The target is subunit F of an archaeal V-type H+-transporting ATPase, a rotary enzyme. Its binding site combines largely hydrophobic strands, neighboring helices and a loop near the C-terminus. The binder is a three-helix, 82-residue miniprotein. All structures and binding effects here are computed, not measured.

Target sequence: MMKICVLGREEFCTGFRLAGITKVQEVQDQPDFSILHDPEVGILILDEDVFLELPEYRRFELENMVMPTIVVLSTRDSQENLRKMIIQSIGVDLWEKN

Starting binder, the first running best: DDDEAQVVILLFQVAIKALLKAFKQKKNPRYVFEEVQDLLEILQEREEELSDEDEELPDRLREGRDIVRFVRDYVREAEEKQ

Co-folded model of the target and the binder:
């Protein structure tokens, strides 16, 4: 049913488990990226804290992957940052009231 | 309850970021649309469960869901018109 996997530190992972996501890998030292070869995984949620510790060649590789789609997520992201990202990507401001 | 609601809101951000990344890459986004649909179903179930506990939370969840649907439809329509 769920084709979403999470890789992150303990607190990050705990939050997603509470939301009902079962494919969660807690990263202590180095992430196990063998999950990227699982054809059933379509979206990988990657804790920003883990992402930023990766070597540059790995970060570039992950940013350019199409399948699975890598979503780097920070618990510090604000709704304003999300608004700006949508405007920059598709040119639409969804928070404008019409 | 608050912690759970905050994680649900993060799932909206995941869906939106995944859709926008698929749009930027202009590659077959079928897996992204399928995963976003699964997320929307989870969010709808959580919205129904949480609505009795906090009146403000259902409005925020509904707004997030509407945003995800808009972005999804925009990306799908843009891909179809190419």
């Amino acid at each position: 049913m769920m084709k979403i996997c999470v890789l992150g530190r303990e607190e990050f992972c705990t939050g997603f488990r509470l939301a009902g996501i079962t494919k969660v890998q807690e990263v202590q030292d180095q992430p196990d990226f063998s999950i990227l070869h699982d054809p059933e995984v379509g979206i990988l949620i990657l804790d920003e804290d883990v992402f930023l510790e990766l070597p540059e060649y790995r970060r570039f590789e992950l940013e350019n992957m199409v399948m699975p789609t890598i979503v780097v997520l920070s618990t510090r992201d604000s709704q304003e940052n999300l608004r700006k990202m949508i405007i920059q990507s598709i040119g639409v401001d969804l928070w404008e009231k019409n | 309850d608050d912690d759970e609601a905050q994680v649900v809101i993060l799932l909206f951000q995941v869906a939106i970021k995944a859709l926008l990344k698929a749009f930027k890459q202009k590659k077959n986004p079928r897996y992204v649309f399928e995963e976003v649909q699964d997320l929307l179903e989870i969010l709808q179930e959580r919205e129904e469960e949480l609505s009795d506990e906090d009146e403000e939370l259902p409005d925020r969840l509904r707004e997030g869901r509407d945003i995800v649907r808009f972005v999804r439809d925009y990306v799908r329509e843009a891909e179809e018109k190419q």

## Round 1

Relative to the running best, a binder with glutamate 35 to leucine and phenylalanine 70 to tyrosine is predicted to bind better. Leu35 gives up a hydrogen bond to the backbone of target Lys3 but adds target Met2 and Ile4 to its packing, plausibly suiting this nonpolar patch. Tyr70 keeps phenylalanine's contacts with target Val92 and Leu94, while binder Tyr74 loses its hydrogen bond to target Ile90. Both mutations carry forward, sharing the credit.

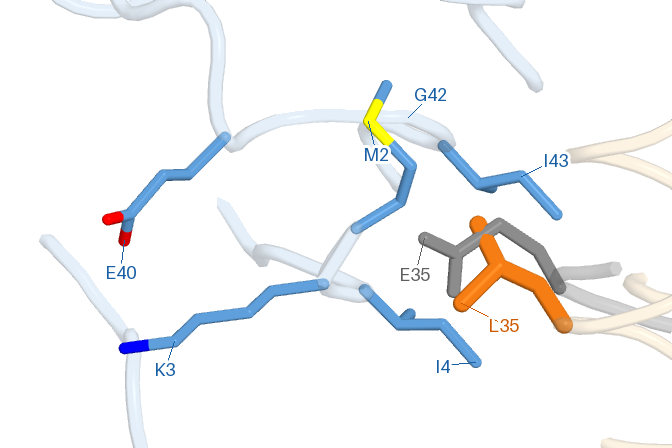
Glutamate 35 (old, gray) to leucine (new, orange), with target Met2, Lys3, Ile4 and Ile43 in blue. These views use one predicted model apiece and draw its polar contacts as dashes; the description keeps to bonds found in a majority of the models.

## Round 2

If valine 14 to tryptophan and tyrosine 70 to methionine are tested together, they are expected to fall far behind the running best. Val14 normally meets target Ile45, and Tyr70 target Val92 and Leu94. The variant has no reliable modelled placement; tryptophan may be too bulky against the strands.

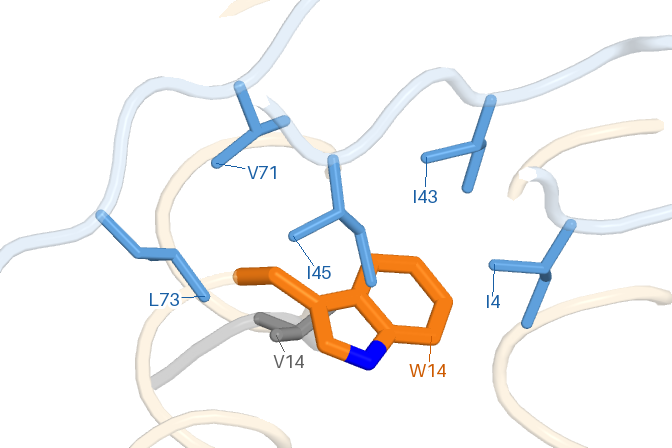
Valine 14 to tryptophan, near target Ile45, Val71 and Leu73.

## Round 3

The variant with glutamine 13 to histidine and valine 32 to asparagine roughly keeps its predicted affinity. Position 13 shifts from target Leu73 to Asp77 and Leu82. Asn32 hydrogen-bonds to target Thr69, which valine only grazed, but binder Lys21 stops packing there. These exchanges may cancel, and neither mutation is kept.

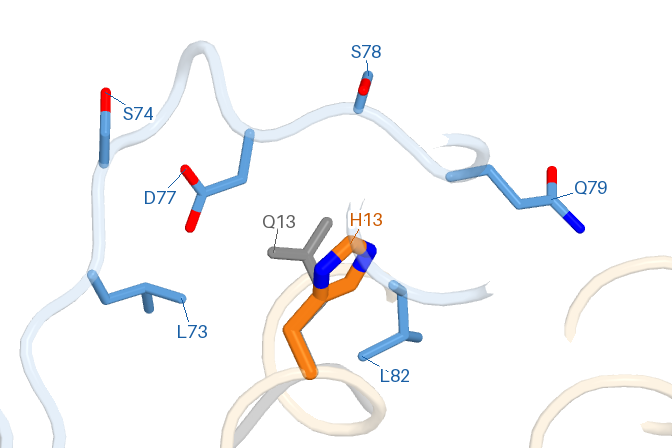
Glutamine 13 to histidine, near target Leu73, Asp77 and Leu82.

## Round 4

Leucine 20 to tyrosine with isoleucine 42 to methionine is predicted to be strongly affinity-lowering. Leu20 sits against target Met85, Ile86 and Ser89, whereas Ile42 only brushes target Ala19. No dependable complex emerges, perhaps because tyrosine fits that helical surface poorly.

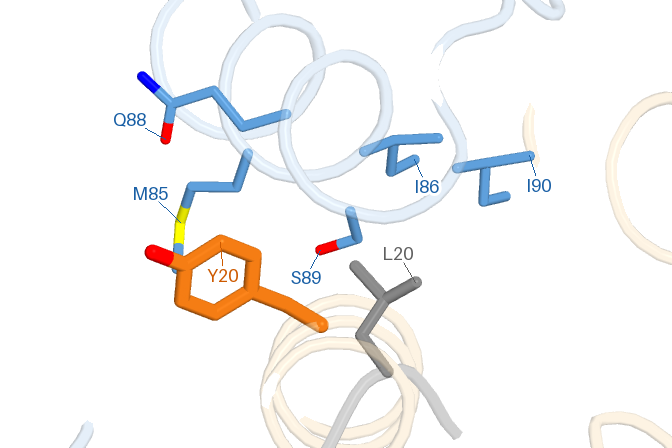
Leucine 20 to tyrosine, near target Met85, Ile86 and Ser89.

## Round 5

The variant with leucine 35 to glycine and tyrosine 70 to methionine is expected to bind less strongly. Without a side chain, Gly35 retains only faint contact with target Ile4 and Ile43. Met70 keeps target Leu94 but loses Val92. Thinner hydrophobic packing at either position could explain the decline.

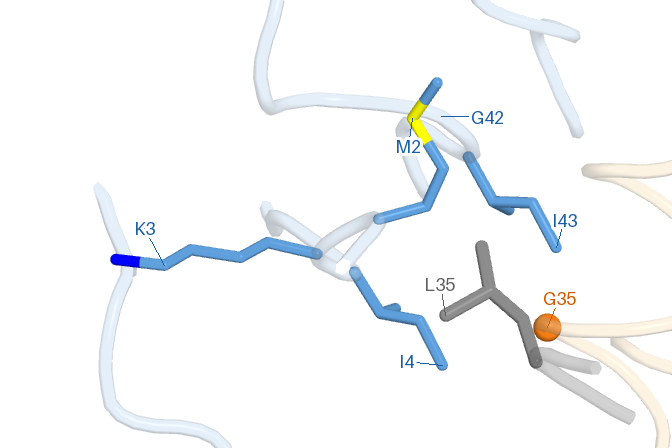
Leucine 35 to glycine, near target Met2, Ile4 and Ile43.

## Round 6

Carrying leucine 20 to glutamine and tyrosine 70 to glutamine, the binder is predicted to bind far worse than the running best. Its placement becomes uncertain. Polar amides presumably make poor partners for target Met85 and Ile86, which Leu20 covers, or target Val92 and Leu94, which Tyr70 covers.

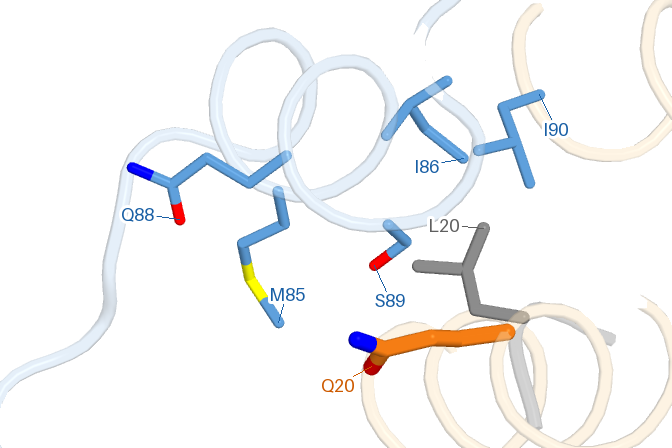
Leucine 20 to glutamine, near target Met85, Ile86 and Ser89.

## Round 7

Relative to the running best, isoleucine 9 to asparagine with leucine 20 to glutamine gives far worse predicted binding. Again, no trustworthy arrangement emerges. Binder Ile9 has no consistent target contact, so suspicion falls on losing Leu20, although Asn9 could also destabilize its helix.

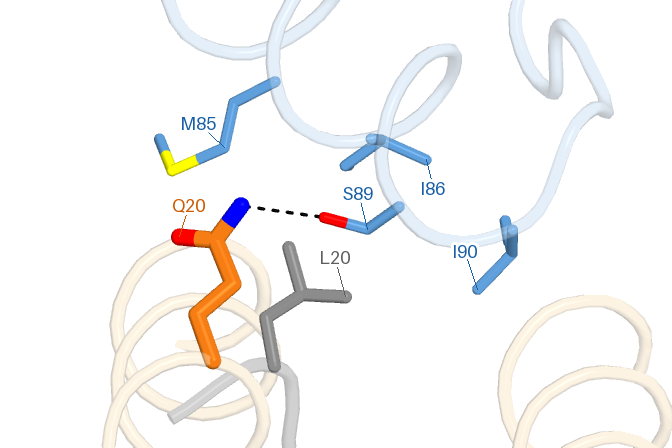
Leucine 20 to glutamine, beside target Met85, Ile86, Ser89 and Ile90.

## Round 8

If tested, leucine 35 to isoleucine with isoleucine 67 to phenylalanine is expected to trail the running best badly. Leu35 ordinarily spans the patch around target Ile4 and Ile43, and Ile67 meets target Leu94 and Trp95. The new contacts cannot be assigned reliably. Both replacements remain hydrophobic, suggesting that shape matters too.

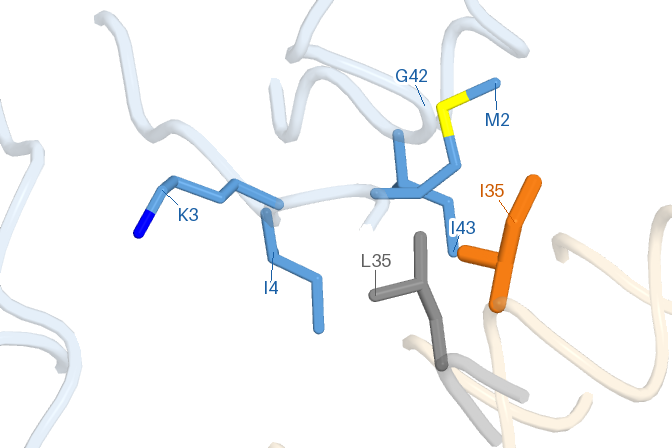
Leucine 35 to isoleucine, near target Met2, Ile4 and Ile43.

## Round 9

The variant with glutamate 63 to glutamine and tyrosine 74 to arginine loses much of its predicted affinity. Position 63 gives up a marginal contact with target Trp95, and Arg74 only skims target Ile90. Tyrosine's ring probably covers that nonpolar side chain better.

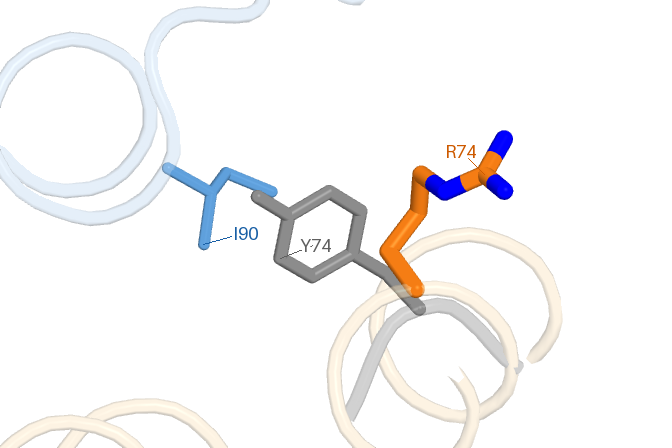
Tyrosine 74 to arginine, near target Ile90.

## Round 10

Glutamate 4 to leucine with isoleucine 67 to arginine is predicted to be affinity-enhancing. Leu4 reaches target Leu18 and Ala19, where glutamate made no lasting contact. Arg67 preserves packing against target Leu94 and Trp95 and adds a hydrogen bond to the Leu94 backbone, illustrating how arginine offers both a hydrocarbon stem and a polar tip. Either mutation may help, and both carry forward.

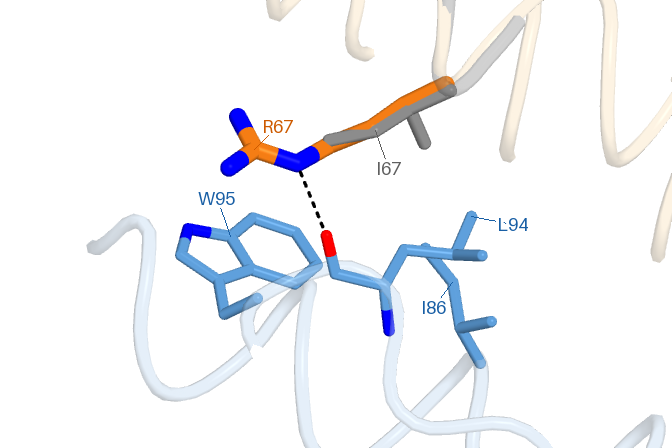
Isoleucine 67 to arginine, near target Leu94 and Trp95.

## Round 11

The variant with lysine 21 to glycine and tyrosine 70 to glutamate is expected to bind much less strongly. Gly21 loses packing against target Thr69 and a hydrogen bond to the target Ile70 backbone. Glu70 retains target Leu94 but abandons Ile90 and Val92. Binder Gln25 also loses its hydrogen bond to target Met65, so the damage appears widespread.

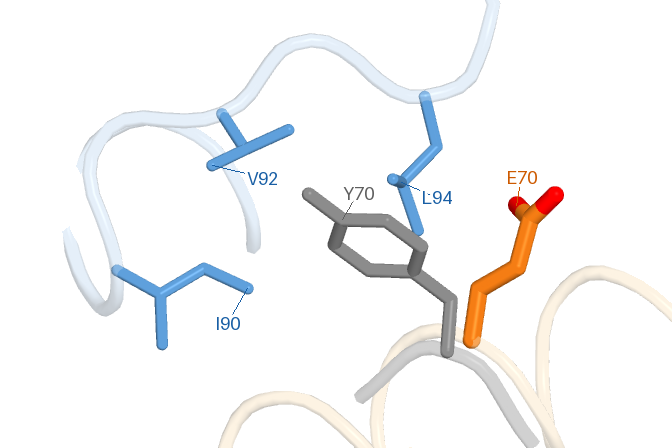
Tyrosine 70 to glutamate, near target Ile90, Val92 and Leu94.

## Round 12

Carrying glutamine 13 to arginine and valine 71 to lysine, the binder is predicted to bind far worse than the running best. Gln13 rests on target Leu82, and Val71 lightly contacts target Ile90 and Leu94. Charges may be unwelcome near these nonpolar residues, but without a convincing modelled complex the cause stays open.

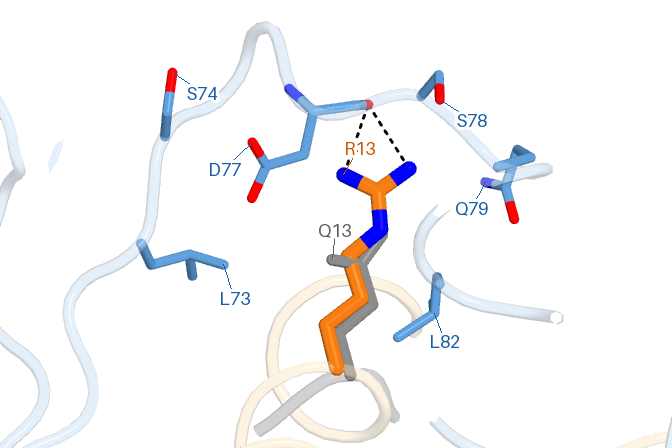
Glutamine 13 to arginine, near target Leu73, Asp77 and Leu82.

## Round 13

Relative to the running best, tyrosine 31 to glutamate with glutamate 63 to lysine leaves predicted binding about the same. Glu31 keeps target Met2 and Met67 but loses Gly42 and hydrogen bonds to Val66 and Thr69. Lys63 grazes target Asn98, and binder Val14 gains target Val71. The contacts do not clearly explain this tolerance. Neither mutation is kept.

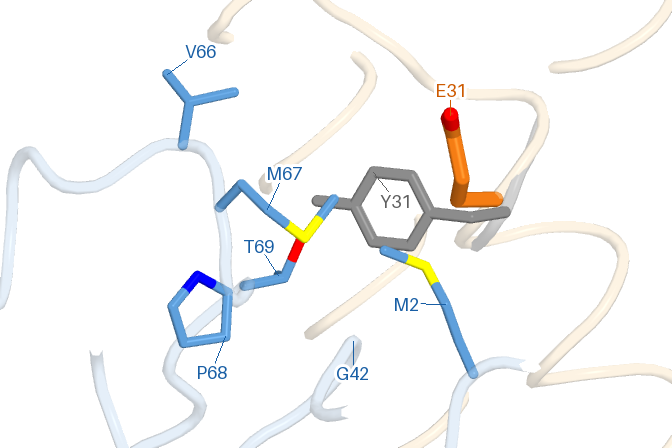
Tyrosine 31 to glutamate, near target Met2, Met67 and Thr69.

## Round 14

If tested, glutamine 6 to lysine with tyrosine 74 to lysine is expected to come out behind the running best. Position 6 makes no regular contact either way, and Lys74 still meets target Ile90. However, binder Phe23 loses that isoleucine and binder Leu10 loses target Thr75, suggesting looser packing elsewhere.

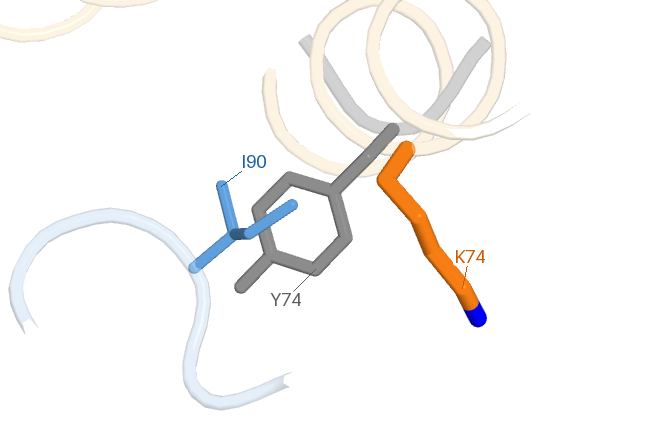
Tyrosine 74 to lysine, near target Ile90.

## Round 15

The variant with tyrosine 31 to glutamate and tyrosine 74 to lysine suffers a large loss of predicted affinity. Glu31 retains only target Met2. Lys74 still contacts target Ile90, but binder Arg67 loses its hydrogen bond to target Leu94. Losing Tyr31 may be tolerable only while the remaining interface holds.

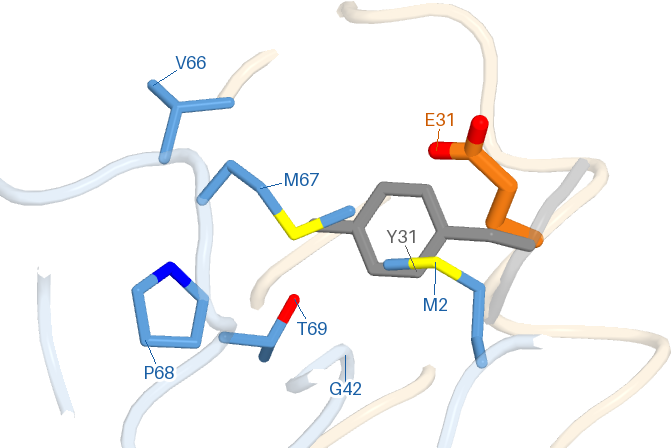
Tyrosine 31 to glutamate, beside target Met2, Val66, Met67 and Thr69.

## Round 16

Valine 7 to alanine with arginine 46 to lysine is computed to be affinity-enhancing. Ala7 keeps target Gly15 but releases Phe16, and Lys46 packs against target Ala19 without arginine's hydrogen bond. Binder Leu10 gains target Phe16 and binder Val14 gains target Val71, although binder Lys17 loses its hydrogen bond to target Val72. The smaller side chains may let the helices settle closer. Both mutations carry forward.

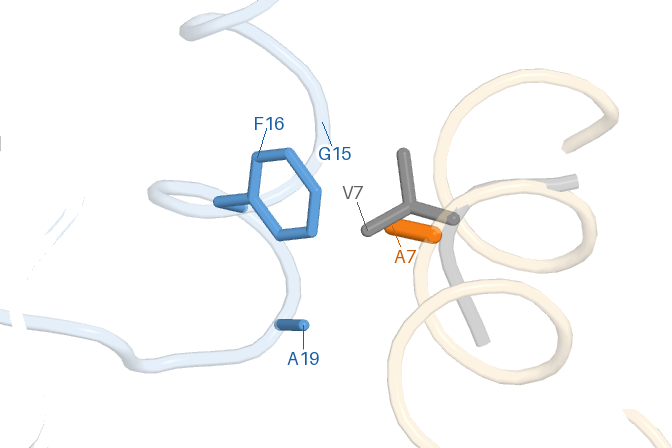
Valine 7 to alanine, near target Gly15, Phe16 and Ala19.

## Round 17

The variant with glutamine 6 to lysine and arginine 67 to methionine is expected to bind much less strongly. Position 6 loses a faint contact with target Thr75. Met67 still touches target Leu94 but loses the hydrogen bond there and the packing against Trp95. Binder Leu11 and Val14 lose target Ile21 and Val71, respectively. These losses apparently outweigh the contacts binder Lys17 regains with target Val72 and Leu73.

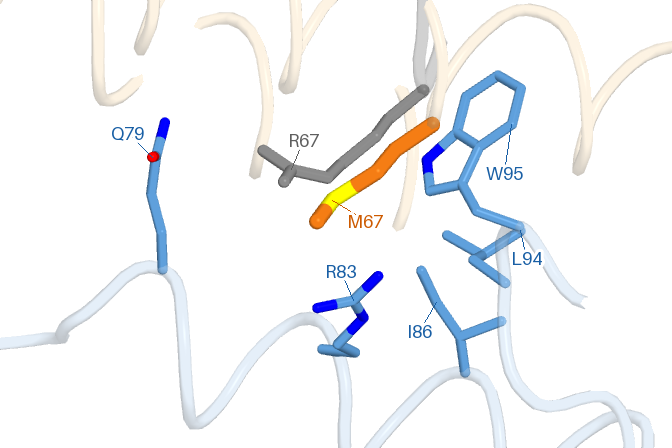
Arginine 67 to methionine, near target Leu94 and Trp95.

## What the predictions favor

The overall best design comes from round 16 and is predicted to bind far better than the start, with a confidently modelled interface. It carries the new residues Leu4, Ala7, Leu35, Lys46, Arg67 and Tyr70.

Final sequence: DDDLAQAVILLFQVAIKALLKAFKQKKNPRYVFELVQDLLEILQEKEEELSDEDEELPDRLREGRDRVRYVRDYVREAEEKQ

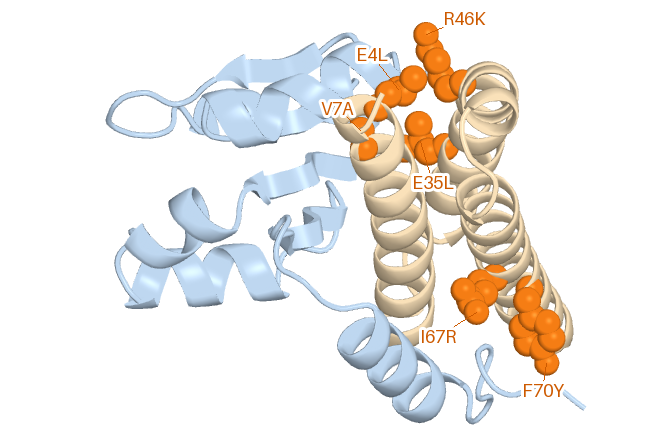
The final complex, with the target pale blue, the binder pale orange and mutated side chains as orange spheres.

The predictions favor broad, closely fitted hydrophobic coverage, although paired mutations leave individual contributions uncertain. On the binder's first helix, that means leucine at 4, a small residue at 7 opposite target Gly15, compact valine at 14 and leucine at 20 against target Met85 and Ile86. The second helix supplies Leu35 over target Ile4 and Ile43, and the third supplies aromatic rings at 70 and 74 around target Ile90, Val92 and Leu94.

Polar side chains appear useful where they have partners: binder Lys17 forms a salt bridge with target Asp77, while binder Lys21 and Arg67 reach the target backbone at Ile70 and Leu94. The predictions argue against great bulk at binder position 14, tyrosine or glutamine at 20, glycine at 21 or 35, and replacing the rings at 70 or 74 with flexible or charged side chains.